The target is a helix-turn-helix DNA binding domain protein from an unclassified Caudoviricetes phage.

Target sequence: MDGCRPSCGVITGNQIRAARHLAGIDQVDLAKGSGLSVNTIRNLEAKGFGVASLRKSTIDKVREYFKSIDVFFTCDTRGYVGVCVSRRATDTPRTDTTACNRL

Starting nanobody, numbered sequentially rather than by an antibody scheme: EVQLVESGGGVVQPGGSLRLSCVASRIGYRITSGAWYRQTPGNQRDWLATISTSGDTAYADSVKGRFTVSRDNAKNTVYLQMNSLRPEDTALYYCRDVLNGYWGQGTLVTVSS

Structure prediction before any mutation:
Amino acid sequence: MDGCRPSCGVITGNQIRAARHLAGIDQVDLAKGSGLSVNTIRNLEAKGFGVASLRKSTIDKVREYFKSIDVFFTCDTRGYVGVCVSRRATDTPRTDTTACNRL
Amino acid sequence: EVQLVESGGGVVQPGGSLRLSCVASRIGYRITSGAWYRQTPGNQRDWLATISTSGDTAYADSVKGRFTVSRDNAKNTVYLQMNSLRPEDTALYYCRDVLNGYWGQGTLVTVSS
Repeated sequence: MDGCRPSCGVITGNQIRAARHLAGIDQVDLAKGSGLSVNTIRNLEAKGFGVASLRKSTIDKVREYFKSIDVFFTCDTRGYVGVCVSRRATDTPRTDTTACNRL
Repeated sequence: EVQLVESGGGVVQPGGSLRLSCVASRIGYRITSGAWYRQTPGNQRDWLATISTSGDTAYADSVKGRFTVSRDNAKNTVYLQMNSLRPEDTALYYCRDVLNGYWGQGTLVTVSS
């Protein structure tokens, strides 16, 4: 069962918090990268498992920033939600036979 | 142990251009999501631009339209093309590998008459 797919239309506050920690960035970095205030980021994350924001423009800014660092919000048809990172970004090329070459 | 190395900094007149480069020192290491930051004395590092492994980009409003982040995966290099430079762009510029958390030591850019 493939439960980790590219994002659906809404994301939760906890998904944003999880994505930020997966990326190893703080709320100030996310605010700057998304063009939102730090207070906005705090409010988004405070929604917990609730919808982070009903404003599409706000969610798009967050999603686009995370996309630019290879982090994606996921959901599936069963209602599972999560975050993931591209295998390419986390899989070092060492598992490819050329992983030890100079890059 | 990975060291990121920035290059391409220097002194340029207002309106000028510079191209910064960022490479990794370790053989076989591939830079993940590349990012550029800058820092002036007494301030925190400011995020400028990010590029994913697949080429998706994001920019801070202060540099949109003037700066372009790019990468050449065959050379394992991340670039920052800076155009229409202004005195307020004077700073120490850092490359970051975002997902692995590595930083470079920075390259100085000075924009002055």

All structures and effects described here are computed predictions, plausible but untested by experiment.

What does I27T+R30M+V98Y do to the starting nanobody? Its Val98, in CDR3, packs against the target's Ile69, while in CDR1 Arg30 only grazes the target's Arg88 and Ile27 has no stable contact. The predicted effect is strongly negative, and no reliable binding arrangement emerges. Tyrosine may be too large beside Ile69, though any of the three replacements could be responsible. The starting design remains the reference, the best so far and the base for the next step.

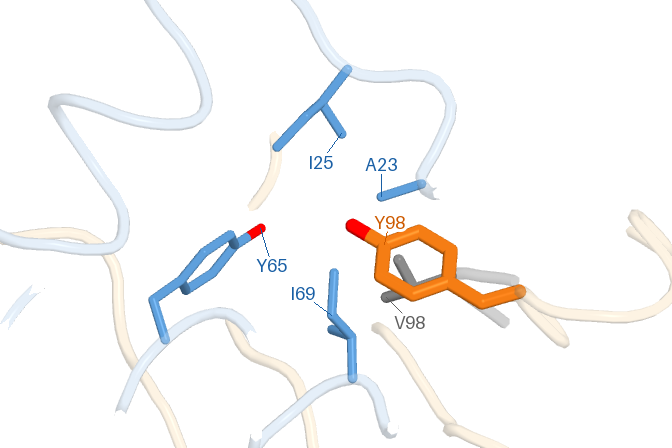
V98Y near the target's Ala23, Tyr65 and Ile69, with the old side chain gray, the new one orange and target residues blue. The close-ups each come from a single predicted structure, whose polar contacts are dashed; the text counts only contacts that most of the models share.

How does G28M+R30Y+T50N fare? The binder's Gly28 and Arg30 have little or no contact, whereas Thr50, in CDR2, rests on the target's Ser68 and Ile69. The combination is predicted to be neutral and is not kept. Asn50 adds a hydrogen bond to Ser68, the binder's Asn100 gains one to Arg87, and neither new CDR1 residue settles on the target. Gains and costs may be cancelling.

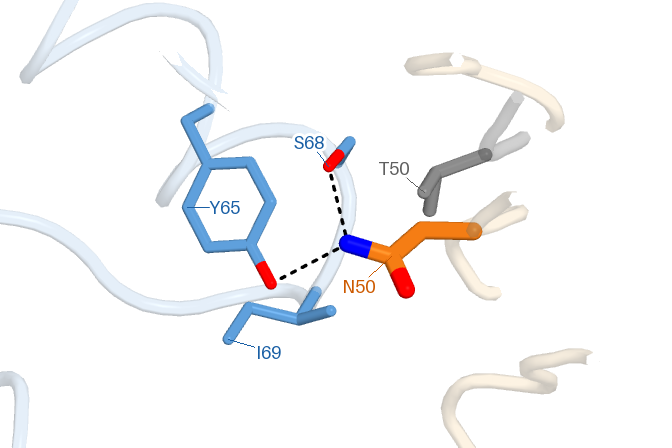
T50N beside the target's Tyr65, Ser68 and Ile69.

What happens with L99F alone? Leu99, in CDR3, lies against the target's Ala23. This step is predicted to be harmful, leaving the model unsure where the binder sits. Phenylalanine is just as hydrophobic as leucine, so its larger, rigid ring is the likelier problem.

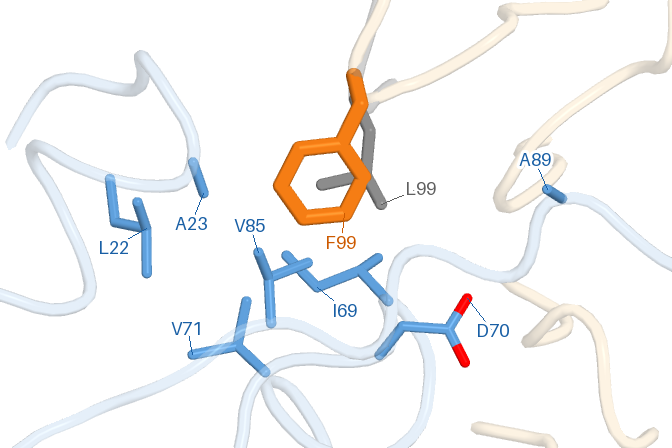
L99F among the target's Ala23, Ile69, Val71 and Val85.

And S33A+S54R+L99H? In CDR1, Ser33 touches the target's Ile69 and hydrogen-bonds to its backbone and to Asp70. Ser54, in CDR2, just reaches Asp70, and Leu99 contacts Ala23. The predicted effect is positive, making this the new reference.

Ala33 gives up the hydrogen bonds but keeps the packing. Arg54 forms a salt bridge with Asp70 and a hydrogen bond to Ser86, despite the target's Arg94 nearby. His99 packs on Ala23 and Val85, bonds to the Ile69 backbone and uses its own backbone to bond to Arg87. The binder's Thr50 also gains a bond to Ser68. These polar contacts plausibly outweigh those lost, although this step cannot divide the credit.

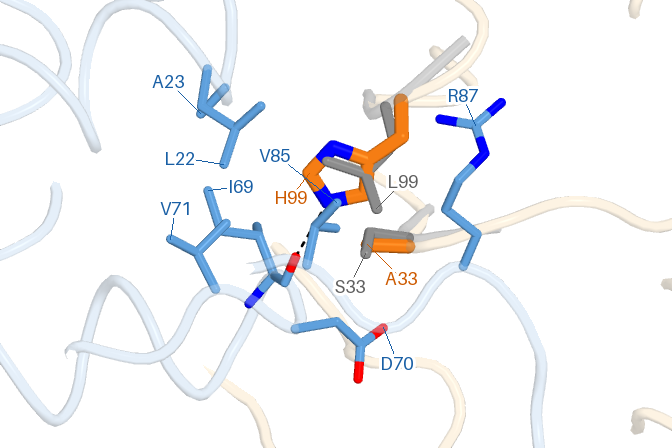
L99H and S33A near the target's Ala23, Ile69, Asp70 and Val85, with the old binder laid onto the new pose.

Next, what of A33D+R96L+N100P? Ala33 sits on the target's Ile69, and in CDR3 Arg96 now only brushes Gly24 while Asn100 hydrogen-bonds to Arg87. The trio is predicted to be highly deleterious, with no dependable docking. Aspartate would put a negative charge near the target's Asp70, and proline could distort the loop, but neither is tested separately.

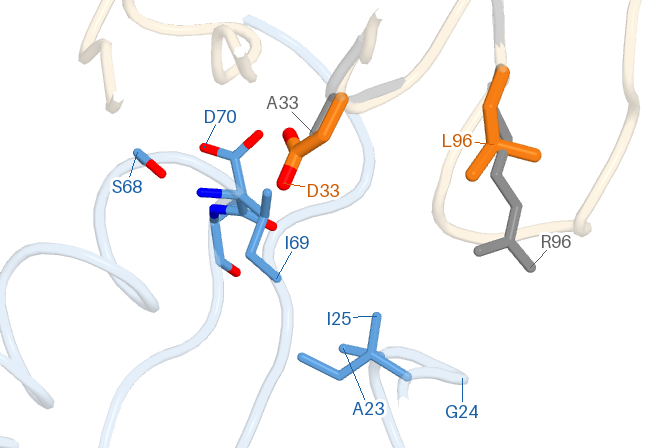
A33D and R96L with the target's Gly24, Ile69 and Asp70, the variant laid onto the earlier design's pose.

What if H99L restores the original leucine? His99 both packs on the target and makes two hydrogen bonds to it. Reverting is predicted to be harmful, so histidine stays. Leucine still touches Ala23 and Val85, but the bonds to Ile69 and Arg87 vanish. Elsewhere, the binder's Arg96 pairs with Asp29, and its Arg54 nears the like-charged Arg102. This single replacement isolates histidine's value, which probably lies in combining packing with hydrogen bonding.

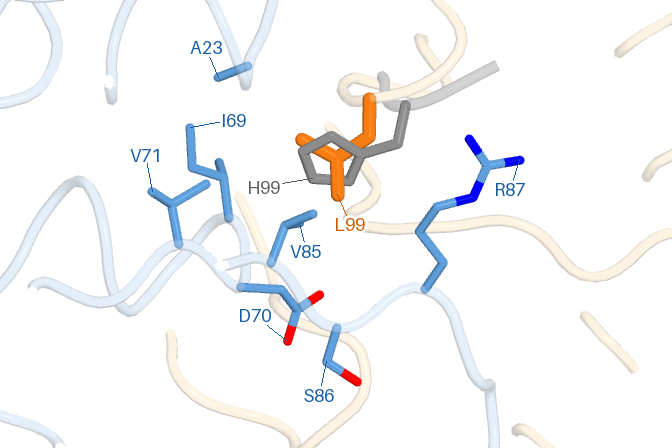
H99L near the target's Ala23, Ile69, Val85 and Arg87.

How does CDR2 respond to T53I+D56N? Thr53 hydrogen-bonds to the target's Asp70 through both backbone and side chain, and packs on Asp70, Arg88 and Ala89. Asp56 leans on Lys67. The predicted effect is negative. Ile53 extends its packing to Arg87 but has no hydroxyl for Asp70, and Asn56 still touches Lys67 without an opposite charge. The binder's Thr50 also loses its bond to Ser68. New bonds from its Arg45 and Ser52 apparently do not compensate.

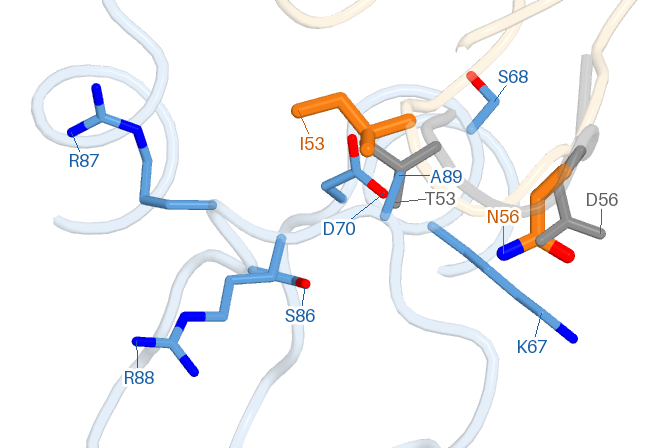
T53I and D56N with the target's Lys67, Asp70 and Arg88.

What about T50L+D56Q? Thr50 bonds to the target's Ser68 and packs on Ser68 and Ile69, while Asp56 contacts Lys67. The pair is predicted to be very harmful, and the binder can no longer be placed with confidence. Leucine cannot make the side-chain hydrogen bond, and glutamine removes the negative charge beside the lysine. Either could matter.

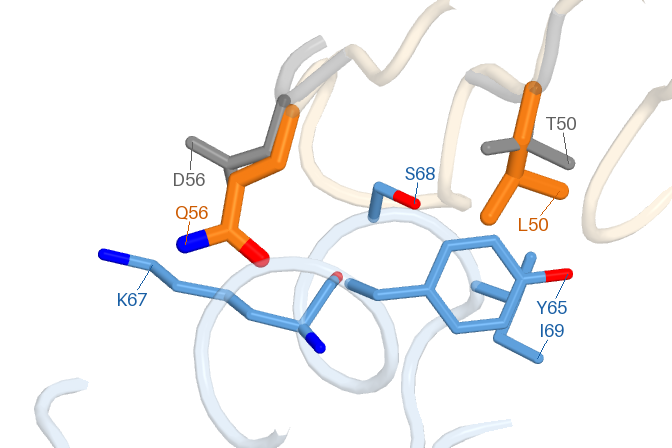
T50L and D56Q near the target's Lys67, Ser68 and Ile69, the variant laid onto the earlier design's pose.

What comes of the conservative pair T53S+R54K? Both old residues engage the target's Asp70, with Thr53 also touching Arg88 and Ala89 and Arg54 bonding to Ser86. This is predicted to be deleterious. Ser53 keeps the hydrogen bonds but loses the packing, and Lys54 scarcely reaches Asp70. Threonine's methyl and arginine's broad guanidinium group seem to do work that their close relatives cannot.

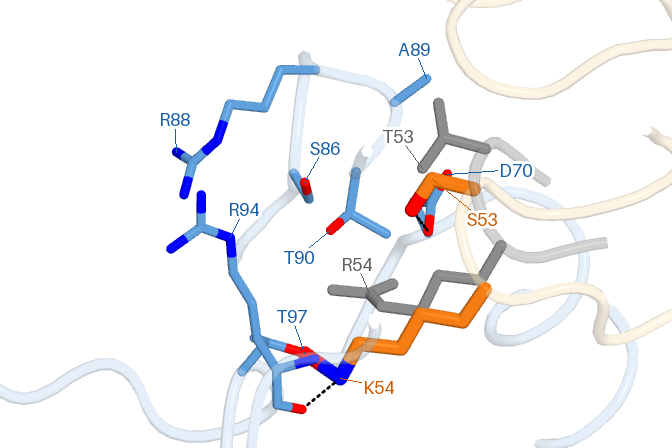
T53S and R54K with the target's Asp70, Ser86, Arg88 and Ala89.

What does T50N do on its own? Thr50 is still bonded to the target's Ser68 and packed on Ser68 and Ile69. The replacement is predicted to be beneficial and joins the reference. Asn50 retains those contacts and also packs on and hydrogen-bonds to Tyr65, probably because its amide reaches farther than a threonine hydroxyl. Its earlier neutral showing came with two other replacements and a different reference.

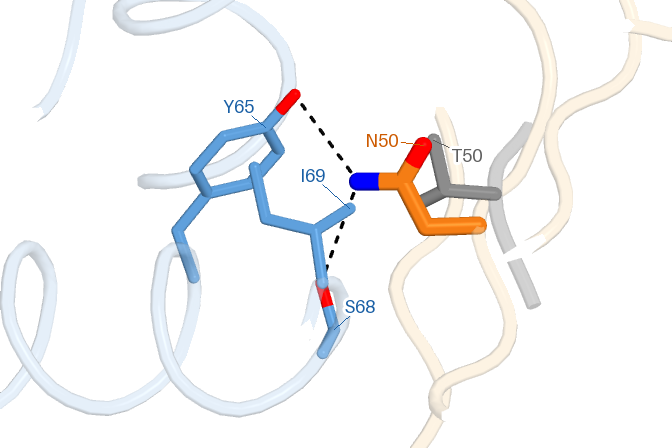
T50N with the target's Tyr65, Ser68 and Ile69.

Where does A58L+V98I lead? Ala58, in CDR2, hardly meets the target's Tyr65 and Ser68, and Val98 packs on Ala23 and Ile69. The predicted effect is positive, and both replacements are carried forward.

Leu58 now packs against Tyr65 and Ser68, plausibly filling space that alanine left empty, while Ile98 touches only Ile69. Elsewhere in the binder, Arg96 regains its salt bridge with Asp29, His99 bonds to the Ala23 backbone and Ser52 packs on Asp70. In exchange, Asp46 loses its salt bridge with Lys32, Trp47 its packing on Tyr65, and Asn50 its bond to Tyr65. With so much shifting, neither replacement can claim the gain alone.

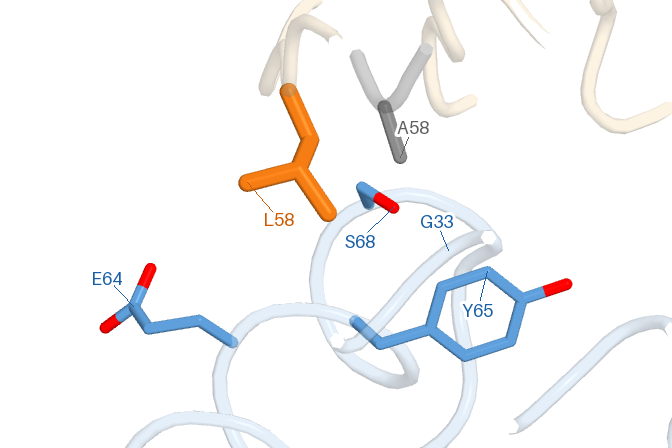
A58L beside the target's Glu64, Tyr65 and Ser68.

How about I51V+S52T+D56E, all in CDR2? Ile51 skims the target's Ser68, and Asp56 contacts Lys67. Ser52 packs on Ser68 and Asp70 and shares a backbone-to-backbone hydrogen bond with Ser68. The set is predicted to be harmful. Val51 changes little, but Thr52 loses the backbone bond and Glu56 largely slips off Lys67. New contacts from the binder's Gln44 and Trp47 do not rescue it, suggesting that the loop's precise fit matters.

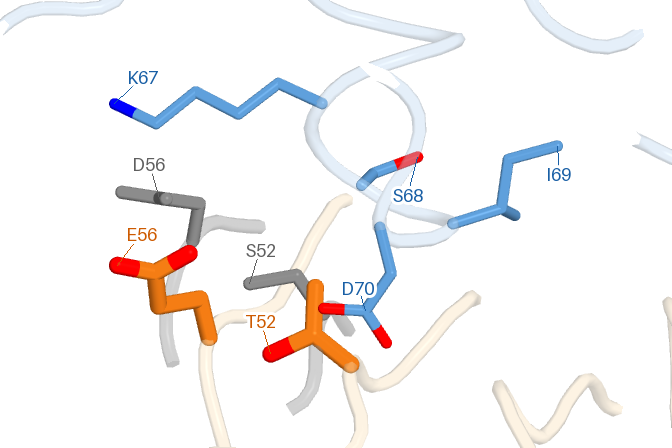
S52T and D56E with the target's Lys67, Ser68 and Asp70.

What is the effect of N50R+I98Y? Both old residues touch the target's Ile69, and Asn50 also bonds to Ser68. The step is predicted to be severely deleterious, yielding no convincing complex. Two much larger side chains probably crowd this patch. Tyrosine at position 98 has now appeared in two such results, though never alone.

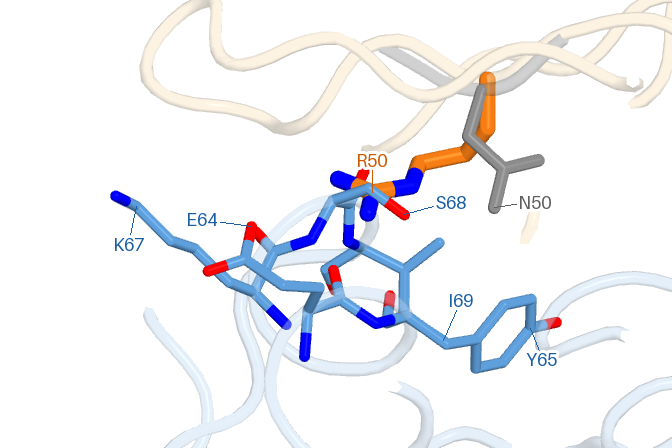
N50R near the target's Tyr65, Ser68 and Ile69, the variant laid onto the earlier design's pose.

And R30P+L58K+R96L? Arg30 has no lasting contact, Leu58 packs on the target's Tyr65 and Ser68, and Arg96 pairs with Asp29. The predicted effect is strongly negative, and the binder's position becomes uncertain. The step removes a salt bridge, puts a charge at a packing site and constrains CDR1 with proline, so the cause cannot be singled out.

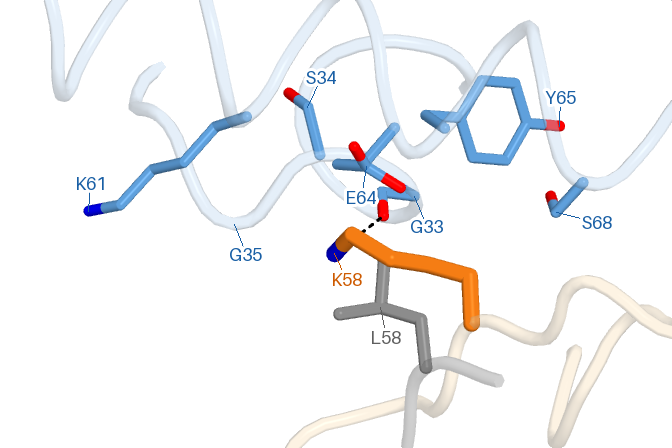
L58K with the target's Lys61, Glu64, Tyr65 and Ser68.

What does A33V change? Ala33 contacts only the target's Ile69. Adding two methyl groups is predicted to be very harmful. Val33 still touches Ile69, but the binder's Asn50 and Ser52 lose packing on Ser68. Ser52 trades packing on Asp70 for a hydrogen bond, and the binder's Asp56 approaches that same acidic residue. The branched side chain probably pushes CDR2 out of place.

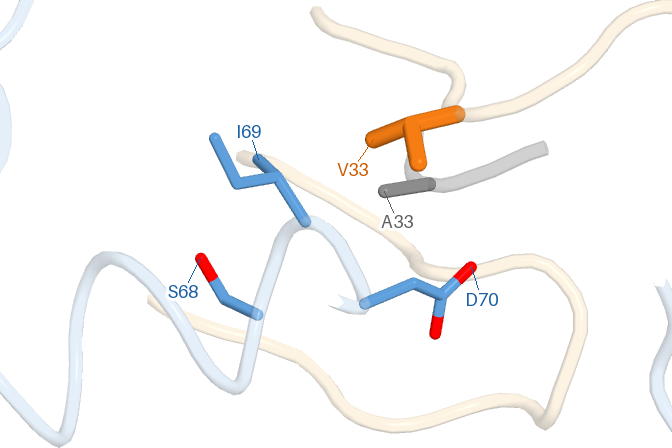
A33V beside the target's Ser68, Ile69 and Asp70.

How does N50T+H99F turn out? Asn50 holds the target's Ser68 and Ile69, while His99 bonds to the backbones of Ala23 and Ile69 and packs on both residues and Val85. A large negative effect is predicted. Thr50 keeps the Ser68 bond but packs only on Ile69, and the binder's Ser52 and Leu58 each lose a contact. Phe99 lies among Leu22, Ala23, Val71 and Val85 without any hydrogen bond. In line with the earlier single replacements, hydrophobic contact seems a poor substitute for histidine's bonding.

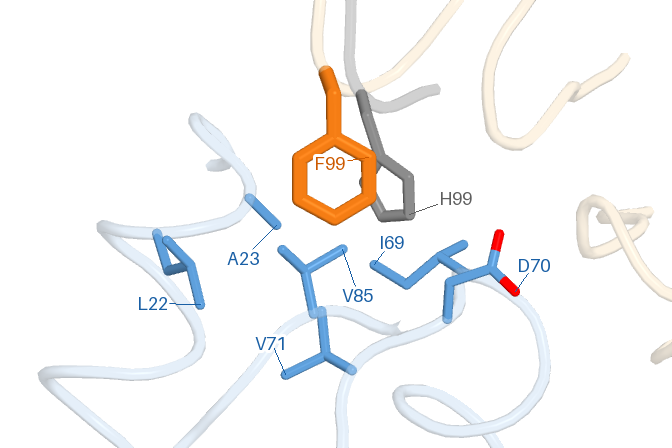
H99F among the target's Leu22, Ala23, Ile69, Val71 and Val85.

What follows from S52K+T53V? Ser52 pairs its backbone with the target's Ser68, and Thr53 bonds twice to Asp70 and touches Arg88. The two are predicted to be highly deleterious, with no trustworthy placement of the binder. Lysine may be too long for this close approach, and valine has threonine's shape without its hydroxyl.

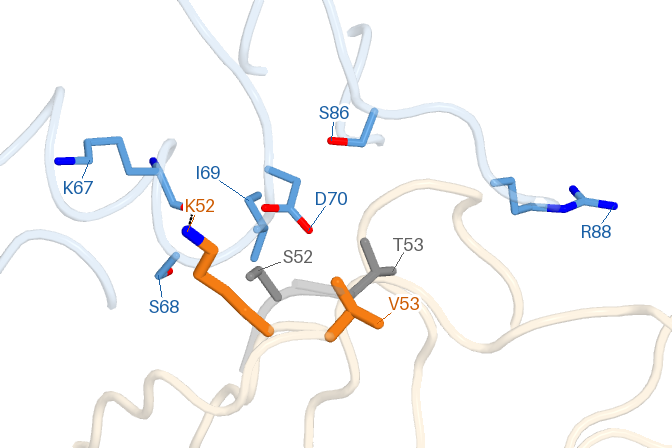
S52K and T53V with the target's Ser68, Asp70 and Arg88.

What does L58F bring? Leu58 rests against the target's Tyr65 and Ser68. The predicted effect is markedly negative. Phe58 leaves Ser68 and spreads over Gly33, Ser34, Glu64 and Tyr65. Meanwhile the binder loses the Arg96 salt bridge, the His99 bond to Ala23 and the Ser52 packing on Asp70. The ring appears to find room only by shifting the wider interface.

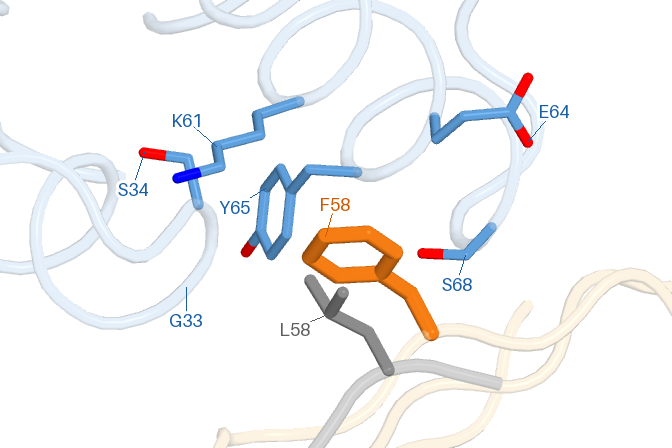
L58F near the target's Gly33, Ser34, Glu64, Tyr65 and Ser68.

The best design overall therefore carries S33A+T50N+S54R+A58L+V98I+L99H. It is predicted to be far better than the start, and its interface is modelled with confidence.

Final sequence: EVQLVESGGGVVQPGGSLRLSCVASRIGYRITAGAWYRQTPGNQRDWLANISTRGDTLYADSVKGRFTVSRDNAKNTVYLQMNSLRPEDTALYYCRDIHNGYWGQGTLVTVSS

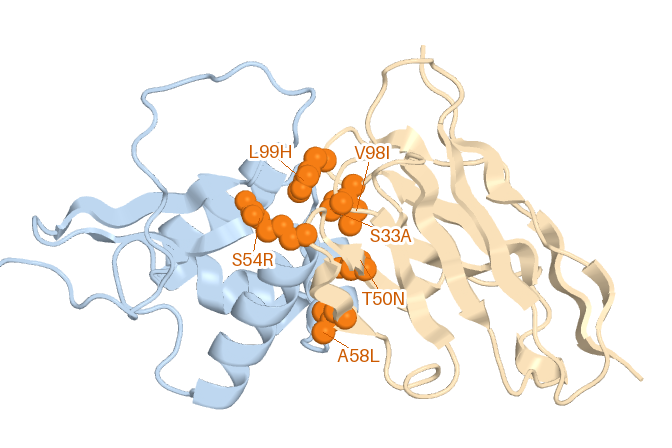
The whole final complex, with the target pale blue, the binder pale orange and side chains that differ from the start as orange spheres.

The predictions favor a binder that fits closely around the target's Ser68, Ile69 and Asp70. Ile69 is covered by a small Ala33 and an aliphatic Ile98. Ser68 takes a hydrogen bond from Asn50, a backbone pairing from Ser52 and packing from Leu58, which also touches Tyr65. Asp70 suits Thr53, which offers both a hydroxyl and a methyl. Position 99 favors histidine, able to pack by Val85 while bonding to the backbones of Ala23 and Ile69.

Around this core, the binder's Arg54 bonds to Ser86, Asp56 lies against Lys67 and Arg96 pairs with Asp29. The framework's Arg45 and Trp47 meet the target's Lys32, with Trp47 also touching Gly33. The individual worth of these outer contacts is less certain.

The clearest things to avoid are valine at binder position 33, phenylalanine at 58, and leucine or phenylalanine at 99. Grouped replacements also argue, less firmly, against large side chains at 50, 52 and 98, losing the hydroxyl at 53, and replacing Asp56 or Arg96. On this surface, the model rewards closely sized side chains and well-placed hydrogen bonds over added bulk.